Researcher: The target is an isopropylmalate dehydrogenase-like domain-containing protein.

Target sequence: MPEGLRALETAGRKVGDIDFWVVRENSEGEYSSIGGRMYAGTEREVVTQQSVFSRQGVDRILKYAFELAMKRPKKHVTSATKSNGITITMLYWDERVKAMAALYPEVRVDQYHIDILCAHFIMNPDRFDVVVGSNLFGDILSDLGPAATGTIGIAPSANMNPEKKFPSLFEPVHGSAPDIYGRKIANPIGQIWAGAMMLDHLGCPDAGAAIVKAIETVLQEGPKTPDLGGKAGTSDLGKAVAEAI

Starting minibinder: VVFDDDDEDDRRRLRRLLRRRGPVETVRAVIFTMADVAEYDGDDDGVTMYQLLLYYFEHGRDALRRRLRRR

Modelled complex:
Amino acid sequence: MPEGLRALETAGRKVGDIDFWVVRENSEGEYSSIGGRMYAGTEREVVTQQSVFSRQGVDRILKYAFELAMKRPKKHVTSATKSNGITITMLYWDERVKAMAALYPEVRVDQYHIDILCAHFIMNPDRFDVVVGSNLFGDILSDLGPAATGTIGIAPSANMNPEKKFPSLFEPVHGSAPDIYGRKIANPIGQIWAGAMMLDHLGCPDAGAAIVKAIETVLQEGPKTPDLGGKAGTSDLGKAVAEAI
Amino acid sequence: VVFDDDDEDDRRRLRRLLRRRGPVETVRAVIFTMADVAEYDGDDDGVTMYQLLLYYFEHGRDALRRRLRRR
Repeated sequence: MPEGLRALETAGRKVGDIDFWVVRENSEGEYSSIGGRMYAGTEREVVTQQSVFSRQGVDRILKYAFELAMKRPKKHVTSATKSNGITITMLYWDERVKAMAALYPEVRVDQYHIDILCAHFIMNPDRFDVVVGSNLFGDILSDLGPAATGTIGIAPSANMNPEKKFPSLFEPVHGSAPDIYGRKIANPIGQIWAGAMMLDHLGCPDAGAAIVKAIETVLQEGPKTPDLGGKAGTSDLGKAVAEAI
Repeated sequence: VVFDDDDEDDRRRLRRLLRRRGPVETVRAVIFTMADVAEYDGDDDGVTMYQLLLYYFEHGRDALRRRLRRR
């Protein structure tokens, strides 16, 4: 773990300097079940798997990302794409981003191909506000963001179905670091933040907002788990959040 | 452990329960459940967060912690 933490050192960065969301489409895209295997077990074996992007699915997650950005001070959406090589589905993705951006003129919009975007997550993570991507690209970025920023266990990742017609998956970003005996001590902030997003989804937005505010208080003034440079246990940090309500 | 909207019955039960419990009790239940999941979570048995919160409200935090540790 120490070597992994060294790769995350971004010299002089503070809690709050890096504050962004990865918004992932989690119902379609690259993880389709469409495809097949022909000539299995022979030298002529061929395997295919199709990426599927529906207008409804793409517009749904883009609308969520832009609406989220509207609630944030920076009002900035970054689209993850690869339209220079994936010229059917990613050009369509780019088309829908442009269409959505026209509906939210206050939102600044840019895009990066996924390979260079990953480099920017490492080199320039403070530039981002809301980053939206397909199922696969969102999956990659939601793991990379916390690892690159040294805030593992703080930055939430949400896979949202904002119209509530389809399943939603709230996945906290786990943060952990060994104690002095090599046992991992989890930072519960990511999980608690996922709970706040769940409350908003269930129609309890004031309760969700209270939790987020309590998290911010604890991050500034409270006990810290080892991944945050302290010696507190998981339960100590959770209790502090509860007491900051 | 994941949040999953596929279980419509559990979501409806939890939403109804949360409306009766008031905001302070709701916030504390969520915070403690999520912290306990973070501390003990290594499972892959498909239990949803809705089910864990329902368990918390029915049986209390100590029972939830014992359930989580049996993994």

Modeller: Every structure and effect described here is computed, not measured.

Researcher: What does R15Q/A38V do to the starting binder?

Modeller: It is predicted to improve binding and becomes the reference on which further changes are made. In helix 1, Q15 keeps the hydrogen bond to the backbone of target L202, adds packing there, and removes a positive charge near target K164. In helix 2, A38 meets target P188 and Q191, while the larger valine also reaches A186 and T234 in a shifted pose. Less repulsion and fuller packing may both help.

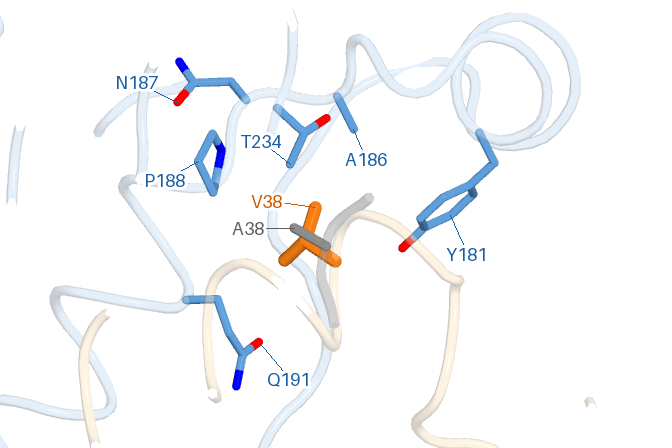
A38V is shown with the old side chain gray, the new one orange, and target residues including A186, P188, Q191 and T234 blue. The close-ups each come from a single predicted structure, whose polar contacts are dashed; the text counts only contacts that most of the models share.

Researcher: How does Q15F/E39Y compare with that reference?

Modeller: It is a far poorer predicted binder. F15 still rests against target L202 but cannot hydrogen-bond to it. In helix 2, Y39 leaves target T234 and S235 for D179 and backbone hydrogen bonds with I185 and A186. The binder shifts, so the new bonds may come at the expense of overall fit.

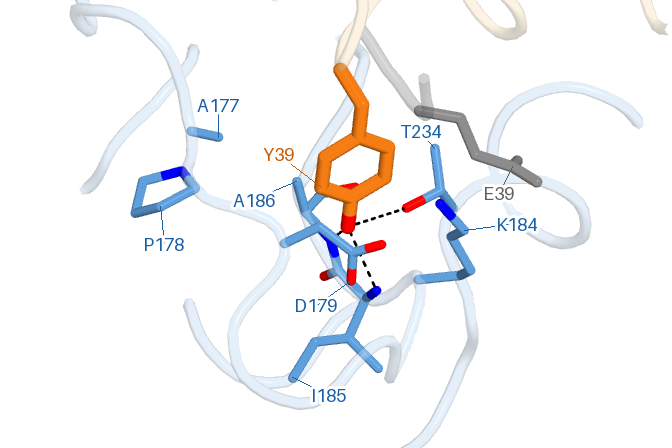
E39Y is shown near target D179, K184, I185 and A186, with the old binder overlaid on the new pose.

Researcher: And M34S/E39D, both in helix 2?

Modeller: The predicted effect is strongly negative. Serine keeps methionine's contacts with target Q191 and I192 but falls short of G195. Aspartate retains the charge beside target K184 yet loses the hydrogen bond to the S235 backbone. Lost hydrophobic bulk or shorter polar reach could be responsible.

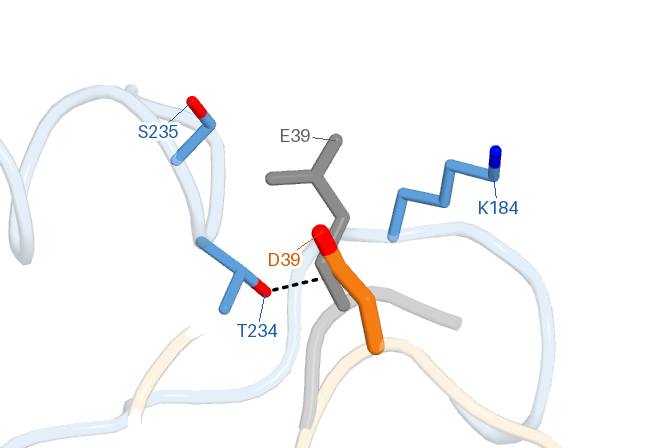
E39D appears beside target K184, T234 and S235.

Researcher: What about M34L/Y50L?

Modeller: This variant is predicted to impair binding severely. L34 also misses target G195. In helix 3, Y50 lies against target M198 and L202, whereas leucine finds no lasting partner. Binder M49 gains contacts with target G195 and M198, apparently without compensating, which suggests that shape matters here as well as hydrophobicity.

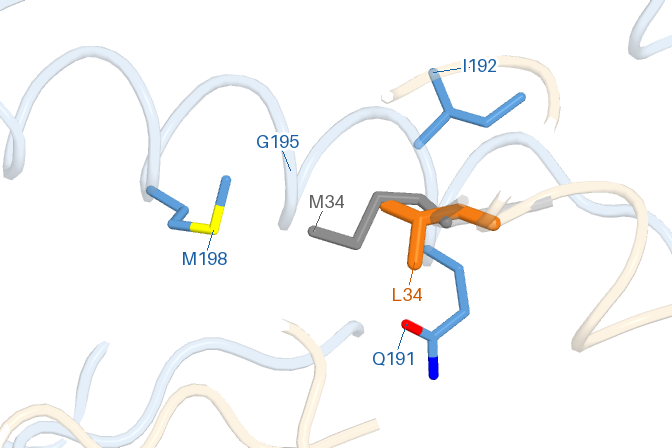
M34L is shown with target Q191, I192, G195 and M198.

Researcher: What happens with V38K/E39D?

Modeller: The pair is predicted to be highly damaging. K38 gives up valine's contacts with target Q191 and T234 and picks up N187, while D39 hydrogen-bonds to the backbone of target K184 instead of S235. A long, charged side chain may suit valine's niche badly, though E39D could also contribute.

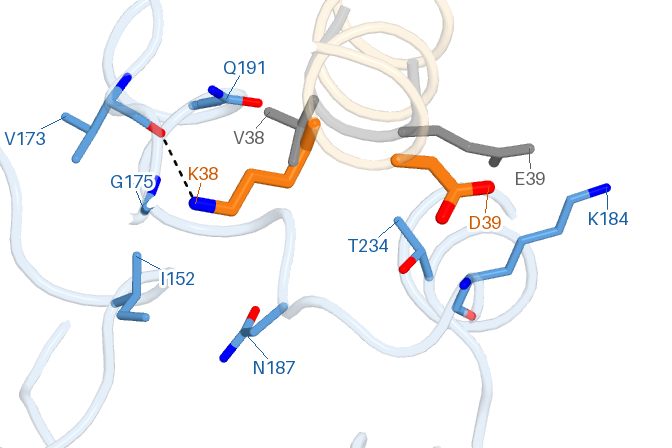
V38K and E39D are shown among target residues including K184, N187, Q191 and T234.

Researcher: How does F32L/A35R fare in helix 2?

Modeller: It is a much poorer predicted binder. L32 loses phenylalanine's contact with target A242. Where A35 only grazes the surface, arginine presses against target T234, S235 and G238 and bonds to the S235 backbone. Meanwhile, binder E39 loses its own bond to S235, and binder M34 leaves target G195. The arginine may be crowding its neighbours.

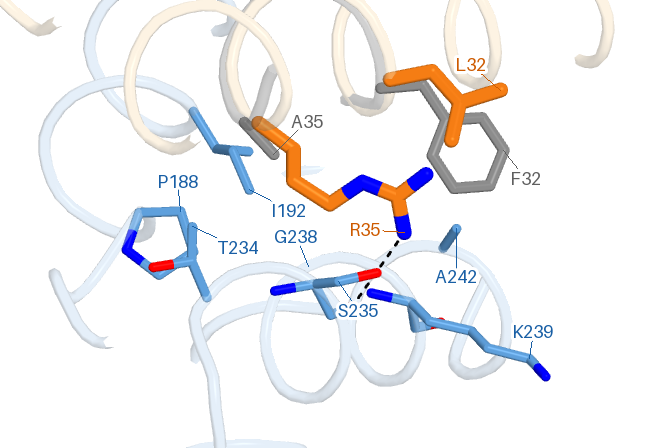
A35R and F32L appear with target T234, S235, G238 and A242.

Researcher: What does V27A/I31V do in the same helix?

Modeller: The predicted effect is positive, and this variant becomes the reference. A27 keeps valine's contacts with target A207, I211 and I245. V31 gives up target I245 but retains I192, I211, V241 and A242. Binder P23 now reaches target D206 and A207, and binder D5 hydrogen-bonds to target H201. Smaller side chains plausibly let the helix settle more closely onto this hydrophobic surface.

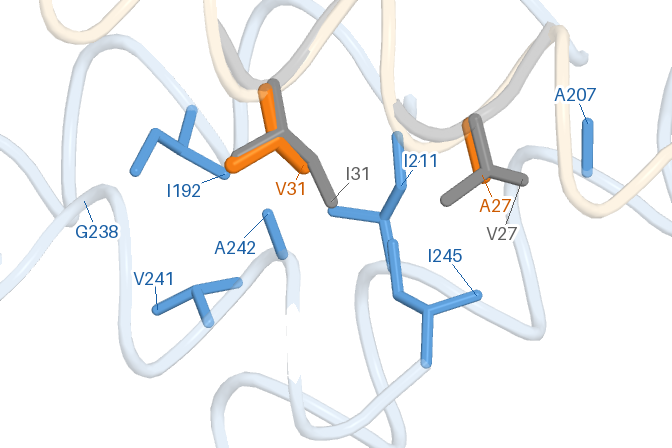
I31V and V27A are shown with target I192, A207, I211, V241, A242 and I245.

Researcher: And V31F/E39I?

Modeller: It is predicted to impair binding greatly. No reliable bound arrangement emerges, so the new contacts are unknown. Phenylalanine may be too large for valine's place against target I192 and V241, but isoleucine also removes the negative charge beside target K184.

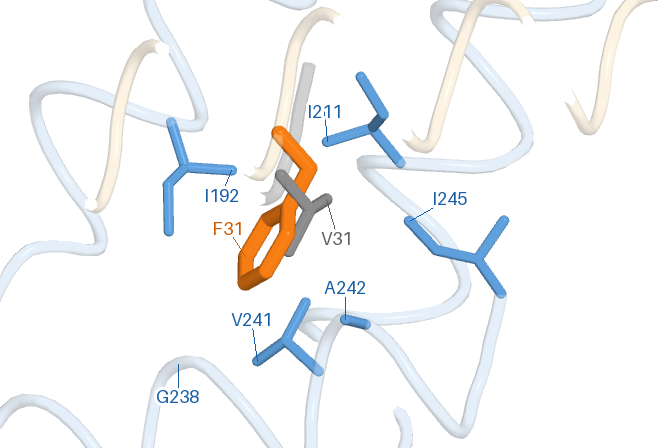
V31F is shown with target I192, I211, V241 and A242.

Researcher: What about T26S/V30T in helix 2?

Modeller: These changes are predicted to be tolerated, with no clear gain, so the reference stands. S26 only skims target L199 and A207, which threonine contacts more fully. T30, similar in shape to valine, keeps target G195, L199 and I211. Binder L18 gains packing on target L199 and L202, perhaps offsetting contacts lost near the binder's N-terminus.

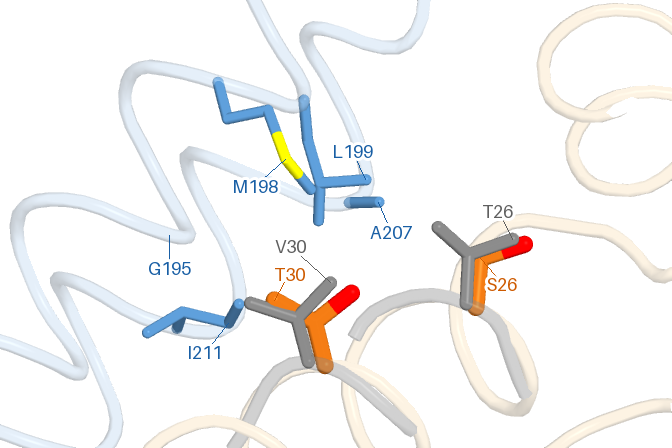
V30T and T26S appear beside target G195, L199, A207 and I211.

Researcher: How does D5H/A35V compare?

Modeller: The predicted effect is neutral, and neither change is kept. V35 turns alanine's glancing approach into packing against target I192, T234 and G238. In helix 1, H5 loses aspartate's contacts with target S168 and H201. As the pose shifts, binder E39 forms a salt bridge with target K184, while binder F3 loses its packing. Gains and losses seem to cancel.

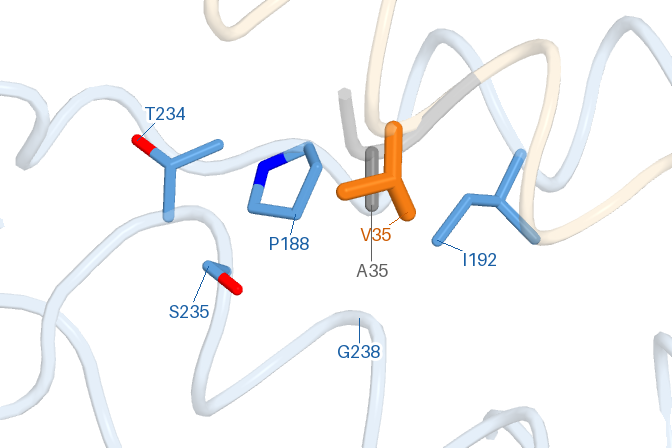
A35V is shown with target P188, I192, T234, S235 and G238.

Researcher: What comes of F3Y/R11K/Y40I/D43P?

Modeller: This variant is a better predicted binder and becomes the reference. In helix 1, K11 keeps arginine's contact with target L202 and adds a hydrogen bond to H201. In the binder's loops, position 3 lets go of target F170, A194 and M198, position 40 leaves target K184, and position 43 has no consistent contact before or after. The pose shifts, bringing binder V37, D44 and M49 against target P172, H174 and F170, respectively. Proline might stiffen its loop, but no single change can be credited.

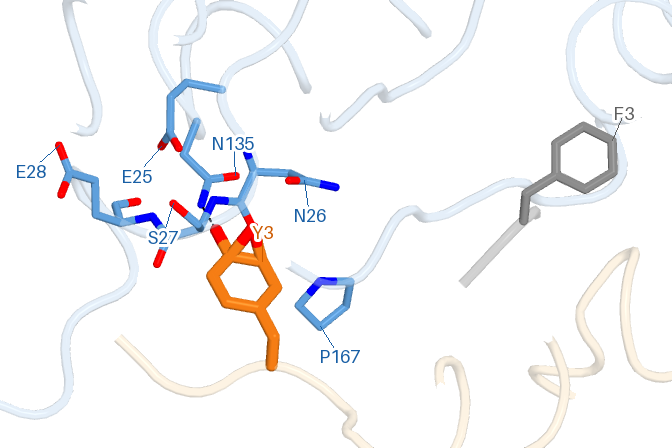
F3Y is shown with target residues including N26, N135 and P167, with the old binder overlaid on the new pose.

Researcher: What does Q15V/E39Q do?

Modeller: It is predicted to impair binding. V15 touches target L202 but cannot supply glutamine's hydrogen bond to its backbone. Q39 stays against target K184 and T234, though without a charge to complement the lysine. Binder V37 and D44 also lose target P172 and H174. Preserving local packing without the polar interactions appears insufficient.

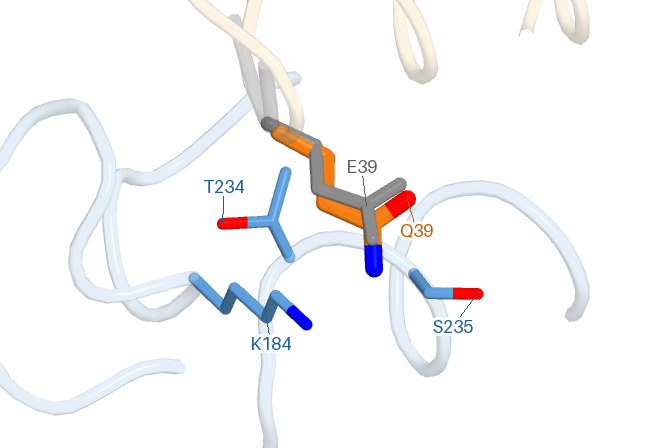
E39Q appears with target K184, T234 and S235.

Researcher: And Y3T/F32L?

Modeller: The pair is predicted to be tolerated, leaving the reference unchanged. Neither tyrosine nor threonine at position 3 holds onto the target, and L32 here preserves the contact with target A242. That points toward A35R as the problem in F32L/A35R, although the surrounding design differs.

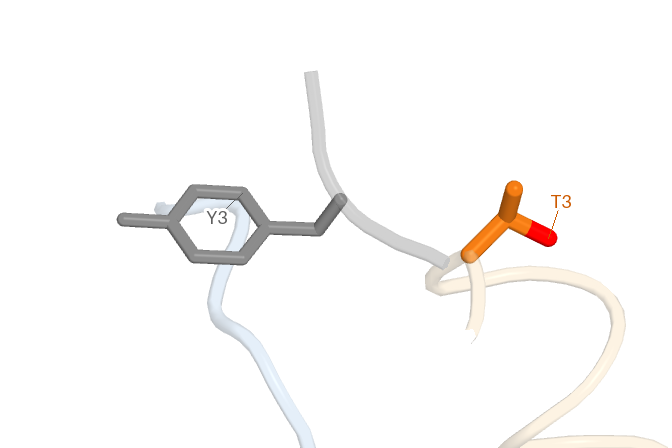
Y3T is shown with the old binder overlaid on the new pose and no target residue near enough to draw.

Researcher: How does Y3K/T26Y/G42D/D44S fare?

Modeller: Its predicted effect is strongly negative. Y26 keeps target L199 but trades A207 for C204, while binder P23 and A27 lose target D206 and A207, respectively. The ring may lift the start of helix 2. In the following loop, D42 loses glycine's faint contact with target H174, and S44 leaves H174 and only brushes P172. Position 3 remains unengaged.

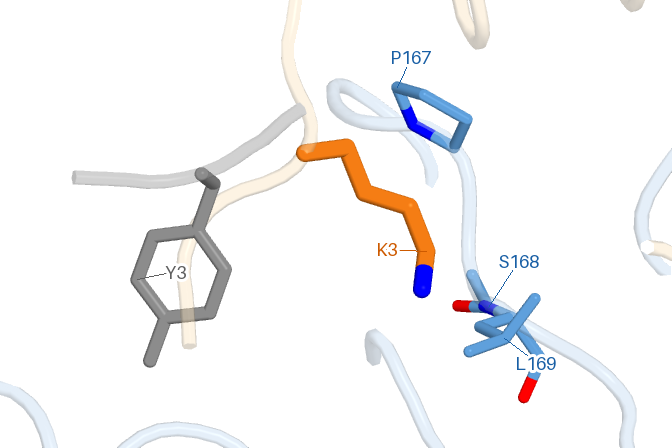
Y3K is shown near target P167, S168 and L169, with the old binder overlaid on the new pose.

Researcher: What about the loop changes Y3H/D41M?

Modeller: They give a poorer predicted binder. H3, like tyrosine, has no stable partner. D41 sits against target Y181, which methionine scarcely meets, and binder D44 loses target H174. The short, polar aspartate may help position this loop, though its role is not isolated.

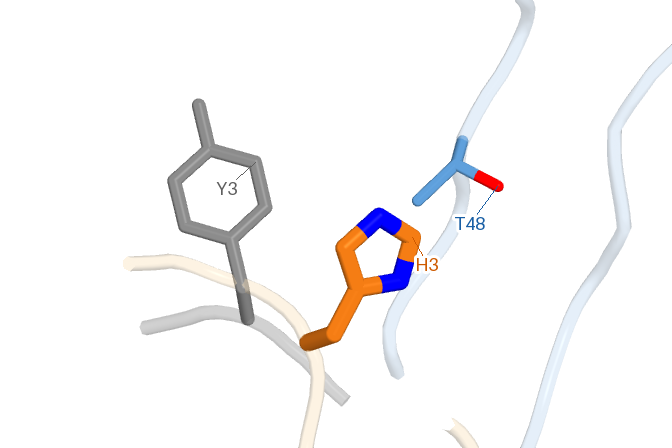
Y3H is shown with target T48, with the old binder overlaid on the new pose.

Researcher: What happens with K11I/A27L/R28V/F32I?

Modeller: The combination is predicted to be very damaging. I11 loses lysine's hydrogen bond to target H201 and most of its contact with L202. In helix 2, V28 loses arginine's bond to the target A242 backbone and only grazes A242 and I245. L27 and I32 keep their partners, but binder P23 and V24 lose theirs. Missing hydrogen bonds and extra bulk at position 27 are both plausible causes.

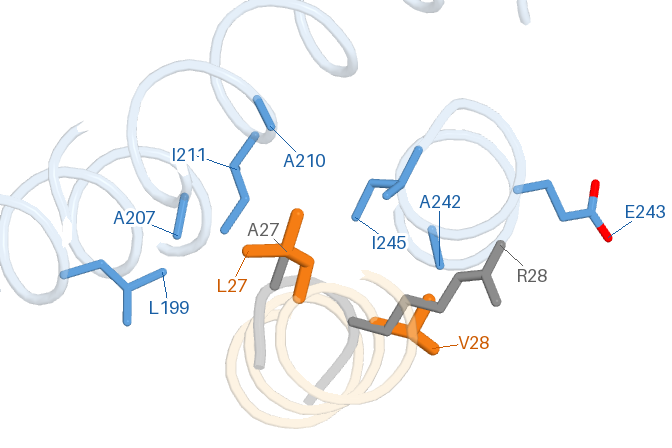
A27L and R28V appear with target A207, I211, A242 and I245.

Researcher: And V1T/A35G/E39K/M49Q?

Modeller: This variant is predicted to impair binding sharply. In helix 3, M49 spans target F170, E171, P172 and M198, whereas glutamine keeps only F170, adding a bond to its backbone. K39 leaves target K184 and T234, possibly through charge repulsion. G35 still makes little contact and may loosen helix 2. In the shifted pose, the binder's terminal T1 reaches target L169, but binder V37 and V38 lose packing.

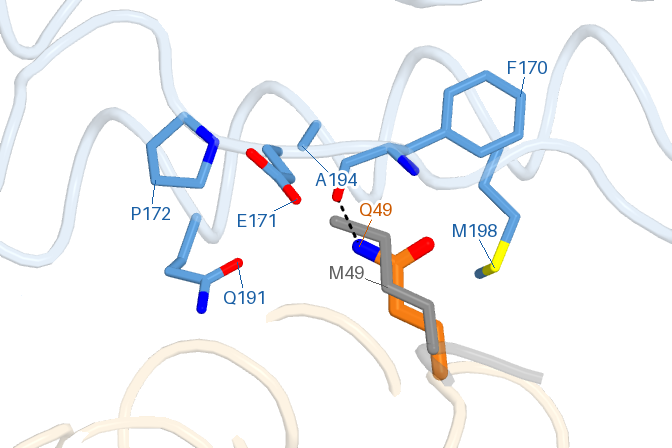
M49Q is shown with target F170, E171, P172 and M198.

Researcher: Which design is best overall?

Modeller: The reference carrying F3Y/R11K/Q15 in place of R15, together with V27A/I31V/A38V/Y40I/D43P, is a far better predicted binder than the starting design, and its interface is modelled with confidence.

Final sequence: VVYDDDDEDDKRRLQRLLRRRGPVETARAVVFTMADVVEIDGPDDGVTMYQLLLYYFEHGRDALRRRLRRR

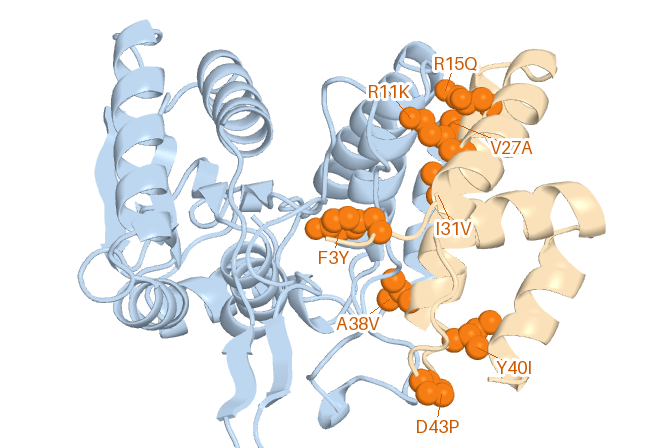
The whole final complex shows the target in pale blue and the binder in pale orange, with side chains that differ from the start as orange spheres.

Researcher: What does this target want from a binder?

Modeller: The predictions favor a closely fitted hydrophobic face on helix 2. Small residues at binder positions 27 and 31 suit the surface around target I211, with valine or threonine at 30. Methionine at 34 covers target Q191 and I192, and valine at 38 fits beside P188. From helix 3, binder M49 and Y50 add broad contacts across target F170, P172, M198 and L202.

Around that core, the predictions favor hydrogen-bond donors at binder positions 11, 15 and 28, facing target H201 and the backbones of L202 and A242. They also favor keeping binder E39 beside target K184, and binder D41 and D44 beside target Y181 and H174. Binder positions 3 and 32 allow some variation.

Because the changes come in groups, individual preferences remain inferences. With that limit, the predictions argue against bulky residues at binder positions 26, 27 and 31, long positive side chains at 35 and 38, hydrophobic replacements for the hydrogen-bond donors, and giving up M34, E39, M49 or Y50.